The target is a ferredoxin from Alcaligenaceae.

Target sequence: MTTPAAGLSRNADEPQGDGAPGARHRIELCRDSSCQAMGGDRLANHVRKKLGCEFHSHSCDGVFALEPVDCLGLCARSPGMLIDGIPYAQLTPRRFDKILDYIRKAAS

Starting antibody Fv, numbered sequentially along each chain: VH: EVQLVESGGGLVQPGGSLRLSCAASGYTSRRSFTNWVRQAPGKGLEWVGWINEGSGRTTYAADFKRRFTFSLDTSKSTAYLQMNSLRAEDTAVYYCAKISADSGEFIAALGVWGQGTLVTVSS VL: DIQLTQSPSSLSASVGDRVTITCSASQDIFYQLNWYQQKPGKAPKVLIYFNDRLLSGVPSRFSGSGSGTDFTLTISSLQPEDFATYYCQQAELRRWTFGQGTKVEIK

A model of the two together, with the target as the first chain:
Amino acid sequence: MTTPAAGLSRNADEPQGDGAPGARHRIELCRDSSCQAMGGDRLANHVRKKLGCEFHSHSCDGVFALEPVDCLGLCARSPGMLIDGIPYAQLTPRRFDKILDYIRKAAS
Amino acid sequence: EVQLVESGGGLVQPGGSLRLSCAASGYTSRRSFTNWVRQAPGKGLEWVGWINEGSGRTTYAADFKRRFTFSLDTSKSTAYLQMNSLRAEDTAVYYCAKISADSGEFIAALGVWGQGTLVTVSS
Amino acid sequence: DIQLTQSPSSLSASVGDRVTITCSASQDIFYQLNWYQQKPGKAPKVLIYFNDRLLSGVPSRFSGSGSGTDFTLTISSLQPEDFATYYCQQAELRRWTFGQGTKVEIK
Repeated sequence: MTTPAAGLSRNADEPQGDGAPGARHRIELCRDSSCQAMGGDRLANHVRKKLGCEFHSHSCDGVFALEPVDCLGLCARSPGMLIDGIPYAQLTPRRFDKILDYIRKAAS
Repeated sequence: EVQLVESGGGLVQPGGSLRLSCAASGYTSRRSFTNWVRQAPGKGLEWVGWINEGSGRTTYAADFKRRFTFSLDTSKSTAYLQMNSLRAEDTAVYYCAKISADSGEFIAALGVWGQGTLVTVSS
Repeated sequence: DIQLTQSPSSLSASVGDRVTITCSASQDIFYQLNWYQQKPGKAPKVLIYFNDRLLSGVPSRFSGSGSGTDFTLTISSLQPEDFATYYCQQAELRRWTFGQGTKVEIK
């Protein structure tokens, strides 16, 4: 399933806090303007490329859902995100990839 | 604001089963986790695992994943810890705890704790 | 899983002393380290999150420092109410772990 995020959505519009069928791992990336100024846009671009999806969608394998979130209160240590509801501060693309790999390994 | 009360502890024989409850009152976010942490008498804190209250997803510390099961009853704002095949070394005070917010920010730390409930496993 | 090793396991100190407790992680946990205080018969309470962020209401004599694998909790001037056991805890990987604890006793 390779539907672009524009004009079509692959996630259920009203699932209870998950962005995809089957209650996948939920990634909520902070989109506050202060986080974006601290490298949040670069991180967001990396995350979309790594997952192969846009916000409000899920990765093609259905393992991860990607959602935006308002300020997490982590602005002094941005960029931040929630992964499965757990807040992370000062994320980099490399660190994000390591966290993702750990989740995928633990699922096997 | 959020308060947690554990219950269901008591004396049980080795090999037995016991279900602990963690009742929450006050505001709870769908982004919340109910964590279980235990402490054997005179020993340190040991993380047992958590359940994501929004997705129902669980994570167990390796030592517990075969014998302990988490569940939720969202209508009662209650999380459960089912313990099976209990051993003497499972004797501990069992706490439930939640991630808290501080002044509107989410914290990856356990800021709300219950009082604990004692589980004693002995013949 | 990430192992956290606290040092020392216990210490004796006088009121007014500067107390330093360390926590070493078996792998890089960046800033995802928390510190808890526990008094006998009570549930733990969090003092510090994200390595060096003080929770509201926690006295400023407590501070956290470090990053990566080596972390320190400092009490700049020990008070009578600070005699307790202190735990570090990591939140970098989804299987959270605690250090073994450091008991701070009155000298």

Nothing here was measured in an experiment: all structures and effects on binding are computational predictions.

## Design 1: Heavy-chain CDR3

Heavy-chain Phe106Trp left predicted binding about the same as in the starting antibody, which served as the first reference. Phe106 had rested against target Leu72, Leu82 and Pro87 and shared a backbone hydrogen bond with Leu72. The larger tryptophan kept only Pro87, and heavy-chain Asn52 lost its hydrogen bond to the target's Asp84 backbone. The contacts do not explain why these losses cost so little.

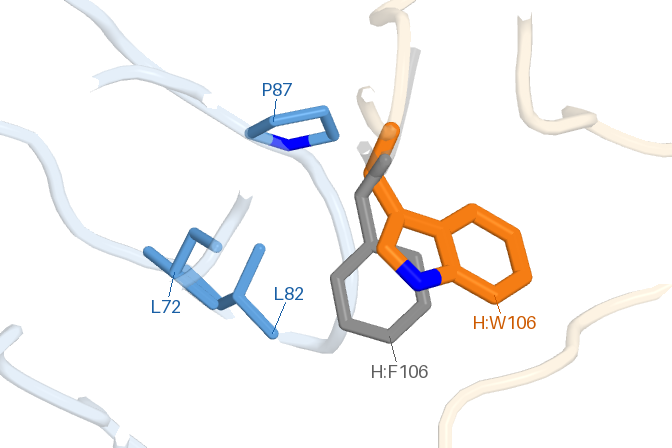
Heavy-chain Phe106Trp beside target Leu72, Leu82 and Pro87, with the old side chain gray, the new one orange and target residues blue. These views use one predicted model apiece and draw its polar contacts as dashes; the discussion ignores those that don't recur across predictions.

## Design 2: A loop on each chain

Combining heavy-chain Gly104Leu with light-chain Phe30Tyr made no real difference to predicted binding. Leucine, like glycine, only grazed the target around Leu72, while tyrosine preserved the aromatic contact with target Arg95. The antibody shifted, gaining a hydrogen bond from light-chain Arg94 to target His25 but losing the contact between heavy-chain Glu105 and target Gly73.

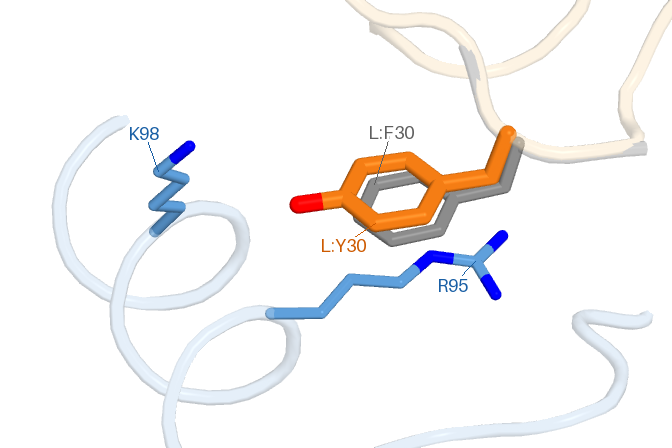
Light-chain Phe30Tyr near target Arg95 and Lys98, with the old binder overlaid on the new pose.

## Design 3: Heavy-chain CDR2 and light-chain CDR3

With heavy-chain Gly54Asp and light-chain Glu92Gln, predicted binding was much weaker, and the antibody could not be placed reliably on the target. Gly54 had no steady contact, whereas Glu92 had formed a salt bridge with target Arg95 and a backbone hydrogen bond to Tyr88. Glutamine lacks the charge for that bridge, a plausible cause, although replacing a flexible glycine could also have strained the heavy-chain loop.

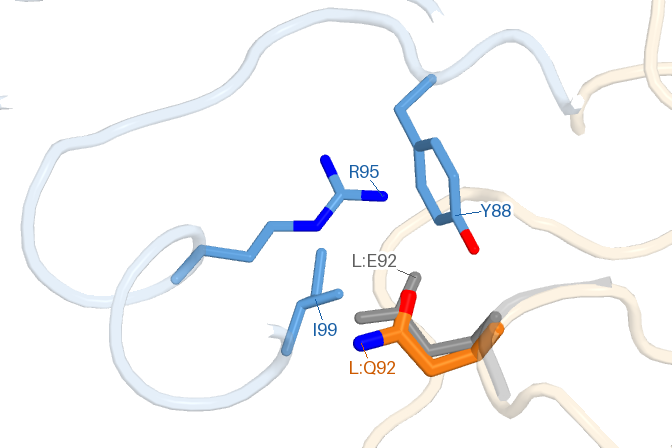
Light-chain Glu92Gln overlaid on the reference pose, near target Tyr88, Arg95 and Ile99.

## Design 4: Light-chain CDR2

Light-chain Asp52Trp was predicted to weaken binding sharply. Asp52 had made a salt bridge with target Arg77, and with tryptophan there, no dependable pose emerged. This replacement came alone, so the effect belongs to position 52, probably through lost charge pairing, added bulk or both.

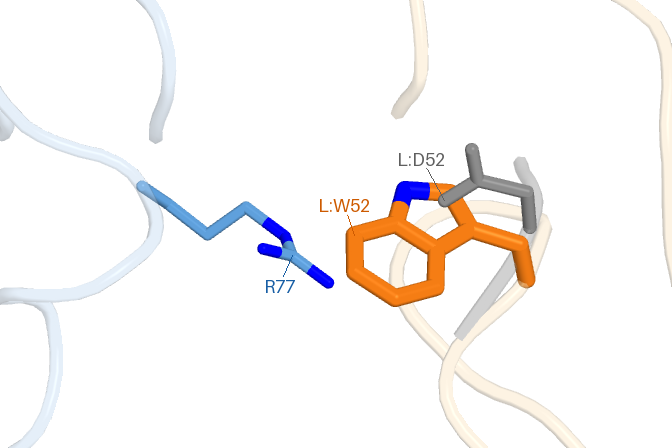
Light-chain Asp52Trp beside target Arg77.

## Design 5: Light-chain CDR1

After light-chain Tyr31Ala, predicted binding was essentially unchanged. The tyrosine had lain against target Gln90, whereas alanine made no steady contact and the pose shifted. The ring apparently contributed little at this polar spot.

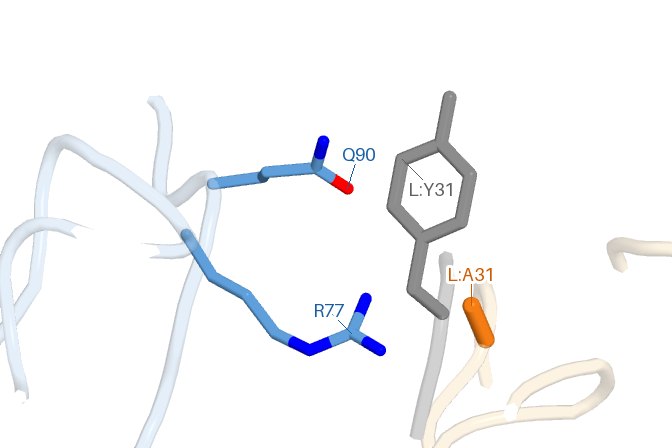
Light-chain Tyr31Ala near target Arg77 and Gln90.

## Design 6: Light-chain CDR2 and CDR3

The design carrying light-chain Arg53Gln, Glu92Lys and Leu93Pro was predicted to bind far worse, and its pose was uncertain. Arg53 had only brushed target Gly73 and Arg77, but Glu92 had paired with target Arg95 and Leu93 had leaned on Tyr102. Lysine would bring a positive charge up to an arginine, and proline could distort the loop. Either might account for the result.

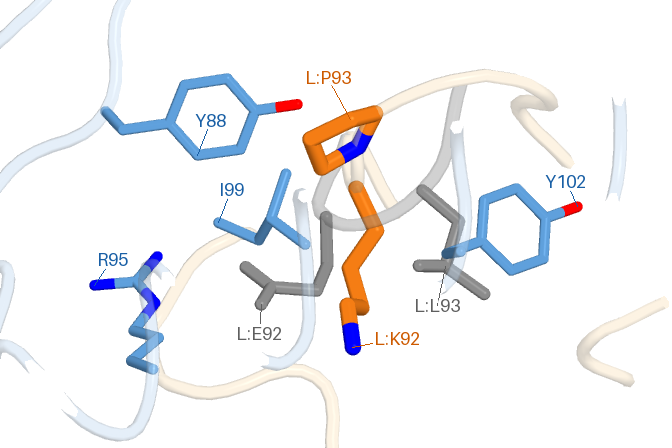
Light-chain Glu92Lys and Leu93Pro overlaid on the reference pose, near target Tyr88, Arg95, Ile99 and Tyr102.

## Design 7: Across the heavy-chain loops

Heavy-chain Phe33Tyr, Asn52Arg and Ala108Glu together gave much weaker predicted binding, with no trustworthy pose. In the reference, Phe33 covered target Asp84, Gly85 and Ile86, Asn52 hydrogen-bonded to the Asp84 backbone, and Ala108 sat against Pro87. Larger polar or charged groups may fit this stretch poorly, but their individual effects could not be separated.

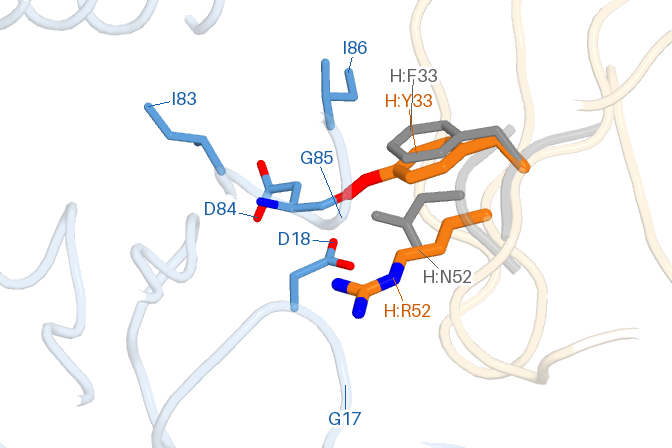
Heavy-chain Phe33Tyr and Asn52Arg near target Ile83, Asp84, Gly85 and Ile86.

## Design 8: Heavy-chain CDR3

Predicted binding held roughly steady with heavy-chain Glu105Ser. Serine touched target Gly73 just as glutamate had, suggesting that this contact needed neither charge nor length. The pose moved, and light-chain Gln32 and Glu92 lost their contacts with target Tyr88 without an evident penalty.

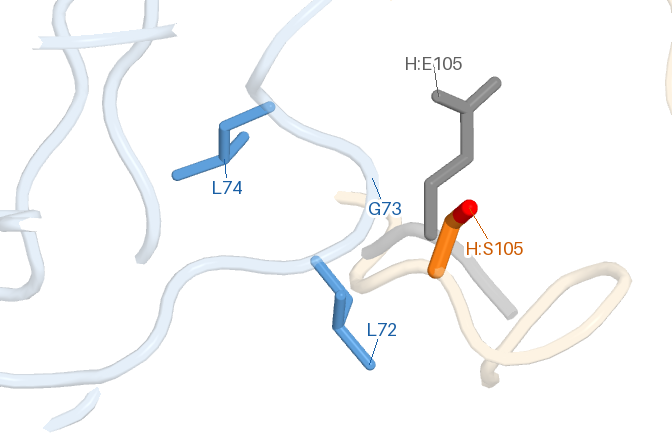
Heavy-chain Glu105Ser near target Leu72, Gly73 and Leu74.

## Design 9: A pair in heavy-chain CDR3

Heavy-chain Phe106Glu and Ala108Leu were predicted to weaken binding greatly, leaving the pose unresolved. Both original residues had touched target Pro87, and Phe106 had also reached Leu72 and Leu82. Glutamate is a poor match for that hydrophobic surface, and leucine may have been too large for the space alanine filled.

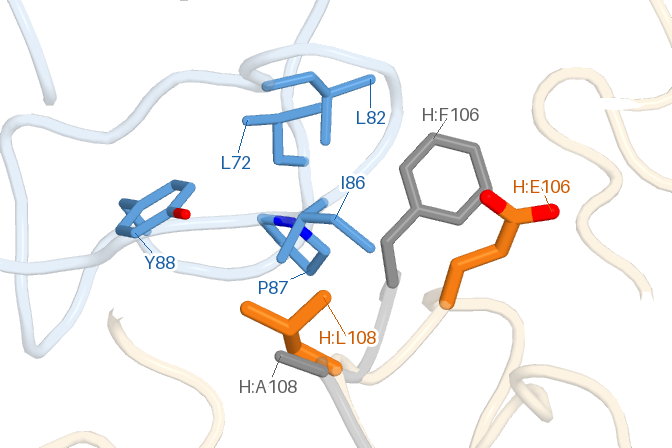
Heavy-chain Phe106Glu and Ala108Leu overlaid on the reference pose, near target Leu72, Leu82 and Pro87.

## Design 10: Heavy-chain CDR1 and CDR3

For heavy-chain Phe33Arg with Ala108Phe, predicted binding was far weaker, and no convincing complex was found. Arginine introduced a charge where a ring had met target Gly85 and Ile86, while phenylalanine added considerable bulk where alanine had met Pro87. Either could have kept the antibody from settling against this segment.

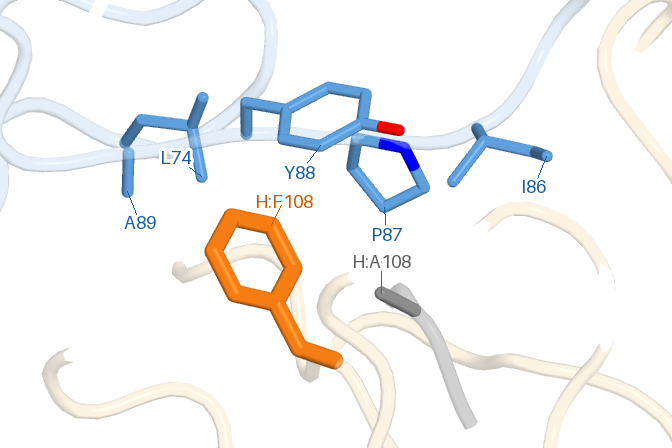
Heavy-chain Ala108Phe near target Ile86, Pro87 and Tyr88.

## Design 11: Both CDR1 loops and heavy-chain CDR3

A design with heavy-chain Arg31Asn and Ala108Phe plus light-chain Phe30Glu was predicted to bind much worse, with no reliable placement. It gave up the charge that paired Arg31 with target Glu28, as well as the Phe30 ring that lay against target Arg95. Every enlargement of Ala108 had now accompanied a large loss, which suggests crowding at target Pro87, though none was tested alone.

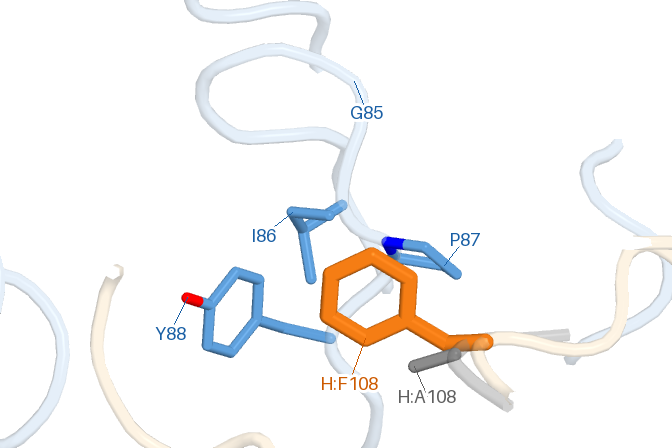
Heavy-chain Ala108Phe overlaid on the reference pose, near target Ile86, Pro87 and Tyr88.

## Design 12: Heavy-chain CDR2

Heavy-chain Arg57Leu was predicted to strengthen binding, and this design became the reference. Arginine had hydrogen-bonded to target His25 and the Ala23 backbone. Leucine gave up those bonds and nestled against His25 and Asp84.

As the pose shifted, heavy-chain Trp50 reached target Ile86, heavy-chain Ile99 reached Pro87 and light-chain Arg94 reached Asp84, while heavy-chain Phe106 let go of Leu72. The shorter, nonpolar side chain may have allowed a closer fit along target residues 84 to 87.

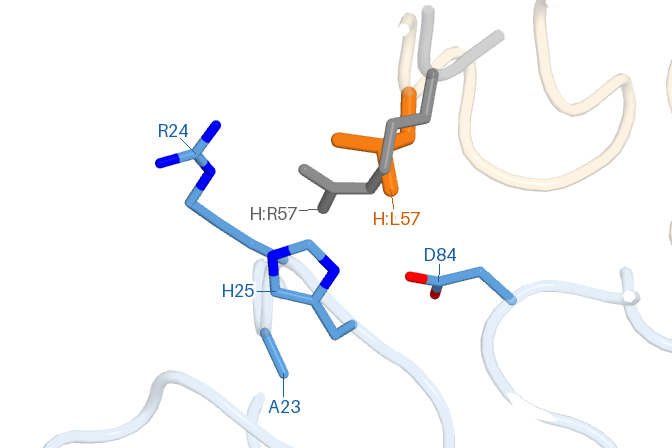
Heavy-chain Arg57Leu near target Ala23, Arg24, His25 and Asp84.

## Design 13: Both CDR3 loops and light-chain CDR1

Predicted binding was stronger when heavy-chain Val112Pro and light-chain Tyr31Asn and Arg95Gly were added, so all three were carried into a new reference. Val112 had touched target Pro4 and light-chain Arg95 had skimmed Tyr102, but neither successor made a steady contact. Asn31 lightly touched target Gln90 and Arg95, where tyrosine had only brushed Gln90.

The gains appeared elsewhere as the antibody moved. Light-chain Gln27 hydrogen-bonded to target Lys98, and light-chain Glu92 and Leu93 met target Ile99, while the heavy chain lost contacts with Leu82 and Pro87. Proline and glycine may have reshaped their loops, but no single replacement can take the credit.

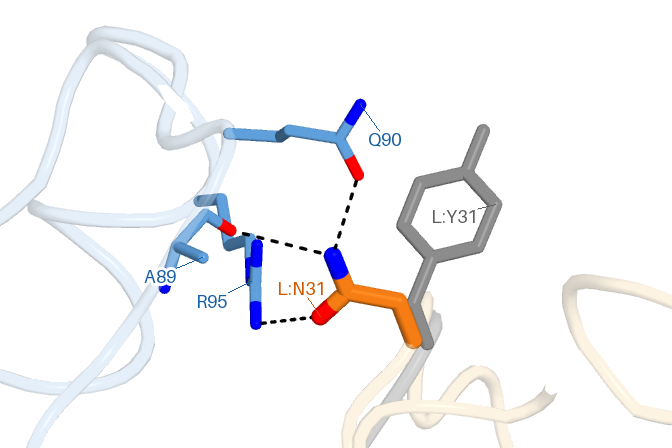
Light-chain Tyr31Asn near target Ala89, Gln90 and Arg95.

## Design 14: Heavy-chain CDR2 and light-chain CDR1

Adding heavy-chain Thr58Ser and light-chain Phe30Asp made predicted binding much weaker and the pose unreliable. Thr58 had no steady target contact, so the likelier cause was losing the Phe30 ring against target Arg95. Although aspartate offers an opposite charge, it cannot supply a broad face for an arginine to lie on.

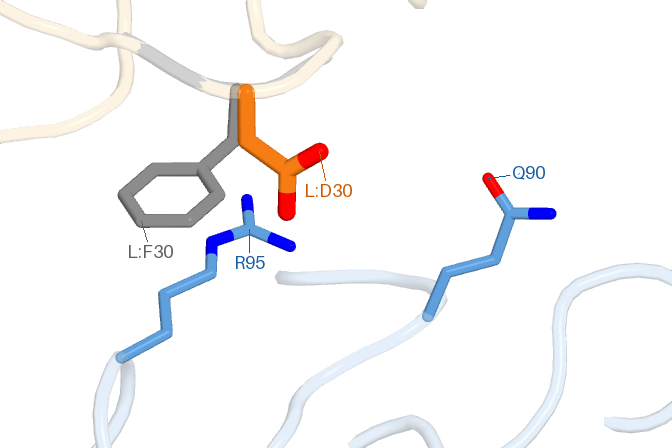
Light-chain Phe30Asp overlaid on the reference pose, near target Gln90 and Arg95.

## Design 15: Both CDR3 loops

With heavy-chain Ile99Leu and light-chain Leu93Ser, the antibody was predicted to bind better, and it took over as the reference. Leucine settled against target Ile86, which isoleucine had only grazed. Ser93 kept the contact with target Tyr102 but gave up Lys98 and Ile99.

The light chain rearranged its hold in the shifted pose. Its Gln27 switched hydrogen-bond partners from target Lys98 to Tyr102, Asp28 gained a salt bridge with target Arg94, and Phe30 reached Lys98, while Glu92 left target Ile99. Closer hydrophobic contact and a smaller residue beside the target helix may both have helped.

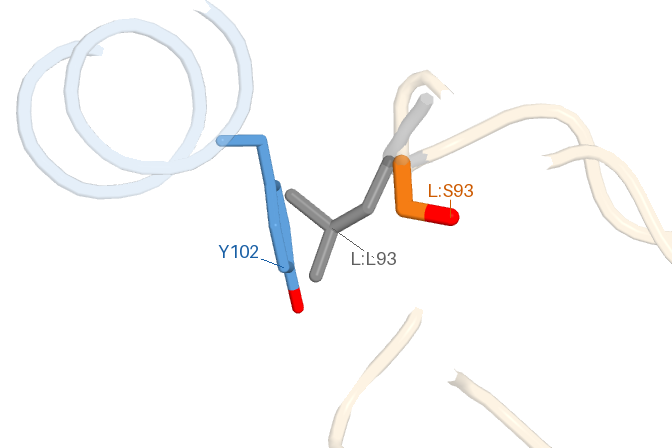
Light-chain Leu93Ser beside target Tyr102, with the old binder overlaid on the new pose.

## Design 16: Both CDR1 loops and light-chain CDR2

Heavy-chain Arg30Leu with light-chain Phe30His and Asp52Asn was predicted to weaken binding severely, and no credible pose remained. The replacements removed the charges behind the salt bridges from Arg30 to target Glu14 and from Asp52 to target Arg77. They also put a smaller, more polar ring where Phe30 had met target Arg95 and Lys98. Any of these could have contributed.

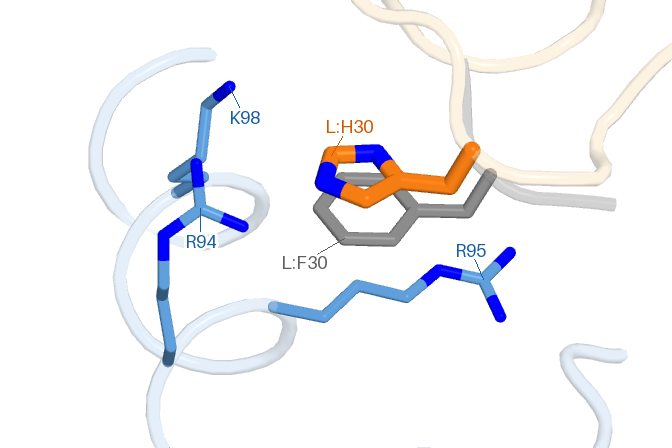
Light-chain Phe30His overlaid on the reference pose, near target Arg94, Arg95 and Lys98.

## Design 17: Both CDR1 loops

Heavy-chain Phe33Ser and light-chain Gln32Asn left predicted binding about level, so the reference stayed. Serine lost the ring's contacts with target Gly85 and Ile86. The shorter asparagine lost the hydrogen bond to the target's Pro87 backbone and only skimmed Tyr88 and Arg95.

Light-chain Asp28, Phe30 and Asn31 also lost interactions, while heavy-chain Trp50 gained target Asp84 and light-chain Phe50 gained Gln90. Those additions may have compensated, but the contacts do not fully explain the result.

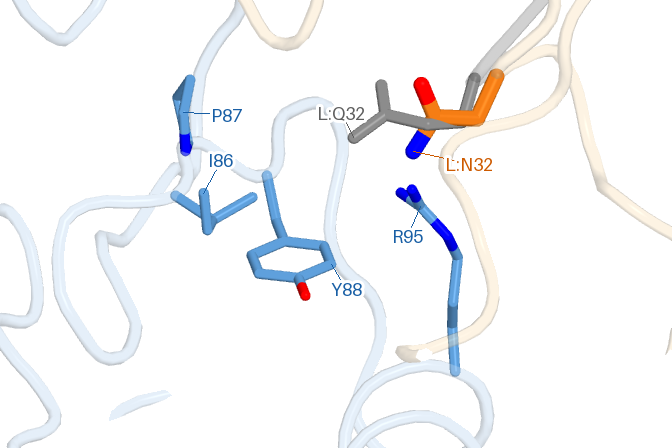
Light-chain Gln32Asn near target Pro87, Tyr88 and Arg95.

## What the predictions favor

Design 15 was the best overall, with a confidently modelled interface and far stronger predicted binding than the starting antibody. It carried heavy-chain Arg57Leu, Ile99Leu and Val112Pro, and light-chain Tyr31Asn, Leu93Ser and Arg95Gly.

Final sequence: VH: EVQLVESGGGLVQPGGSLRLSCAASGYTSRRSFTNWVRQAPGKGLEWVGWINEGSGLTTYAADFKRRFTFSLDTSKSTAYLQMNSLRAEDTAVYYCAKLSADSGEFIAALGPWGQGTLVTVSS VL: DIQLTQSPSSLSASVGDRVTITCSASQDIFNQLNWYQQKPGKAPKVLIYFNDRLLSGVPSRFSGSGSGTDFTLTISSLQPEDFATYYCQQAESRGWTFGQGTKVEIK

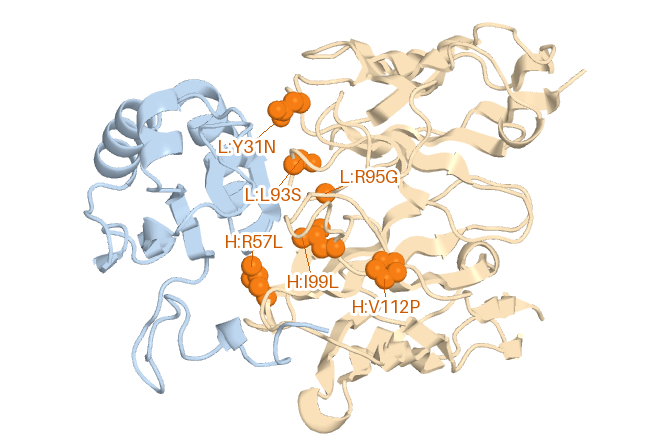
The final complex, with the target pale blue, the binder pale orange and side chains that differ from the start as orange spheres.

The predictions favor nonpolar side chains around the target's Ile86 and Pro87. Heavy-chain Trp50 and Leu99 and light-chain Trp96 met Ile86, while light-chain Phe50 and the small heavy-chain Ala108 met Pro87. Nearby, leucine at heavy-chain 57 suited target His25 and Asp84 better than arginine did.

Around that core, they favor complementary charges: light-chain Asp52, Glu92 and Asp28 faced target Arg77, Arg95 and Arg94, respectively, while light-chain Arg94 paired with target Asp84 and heavy-chain Arg30 with Glu14. Light-chain 30 appeared to need phenylalanine or tyrosine against target Arg95. Small polar residues fitted at light-chain 31, where asparagine ultimately hydrogen-bonded to target Ala89, Gln90 and Arg95, and at light-chain 93 beside Tyr102. Heavy-chain 33 and 105 each tolerated serine.

The clearest thing to avoid is trading light-chain Asp52 for a bulky, uncharged residue. On the less direct evidence of combined replacements, the predictions also argue against removing the negative charge at light-chain 92, enlarging heavy-chain Ala108, or putting an acidic residue or histidine at light-chain 30.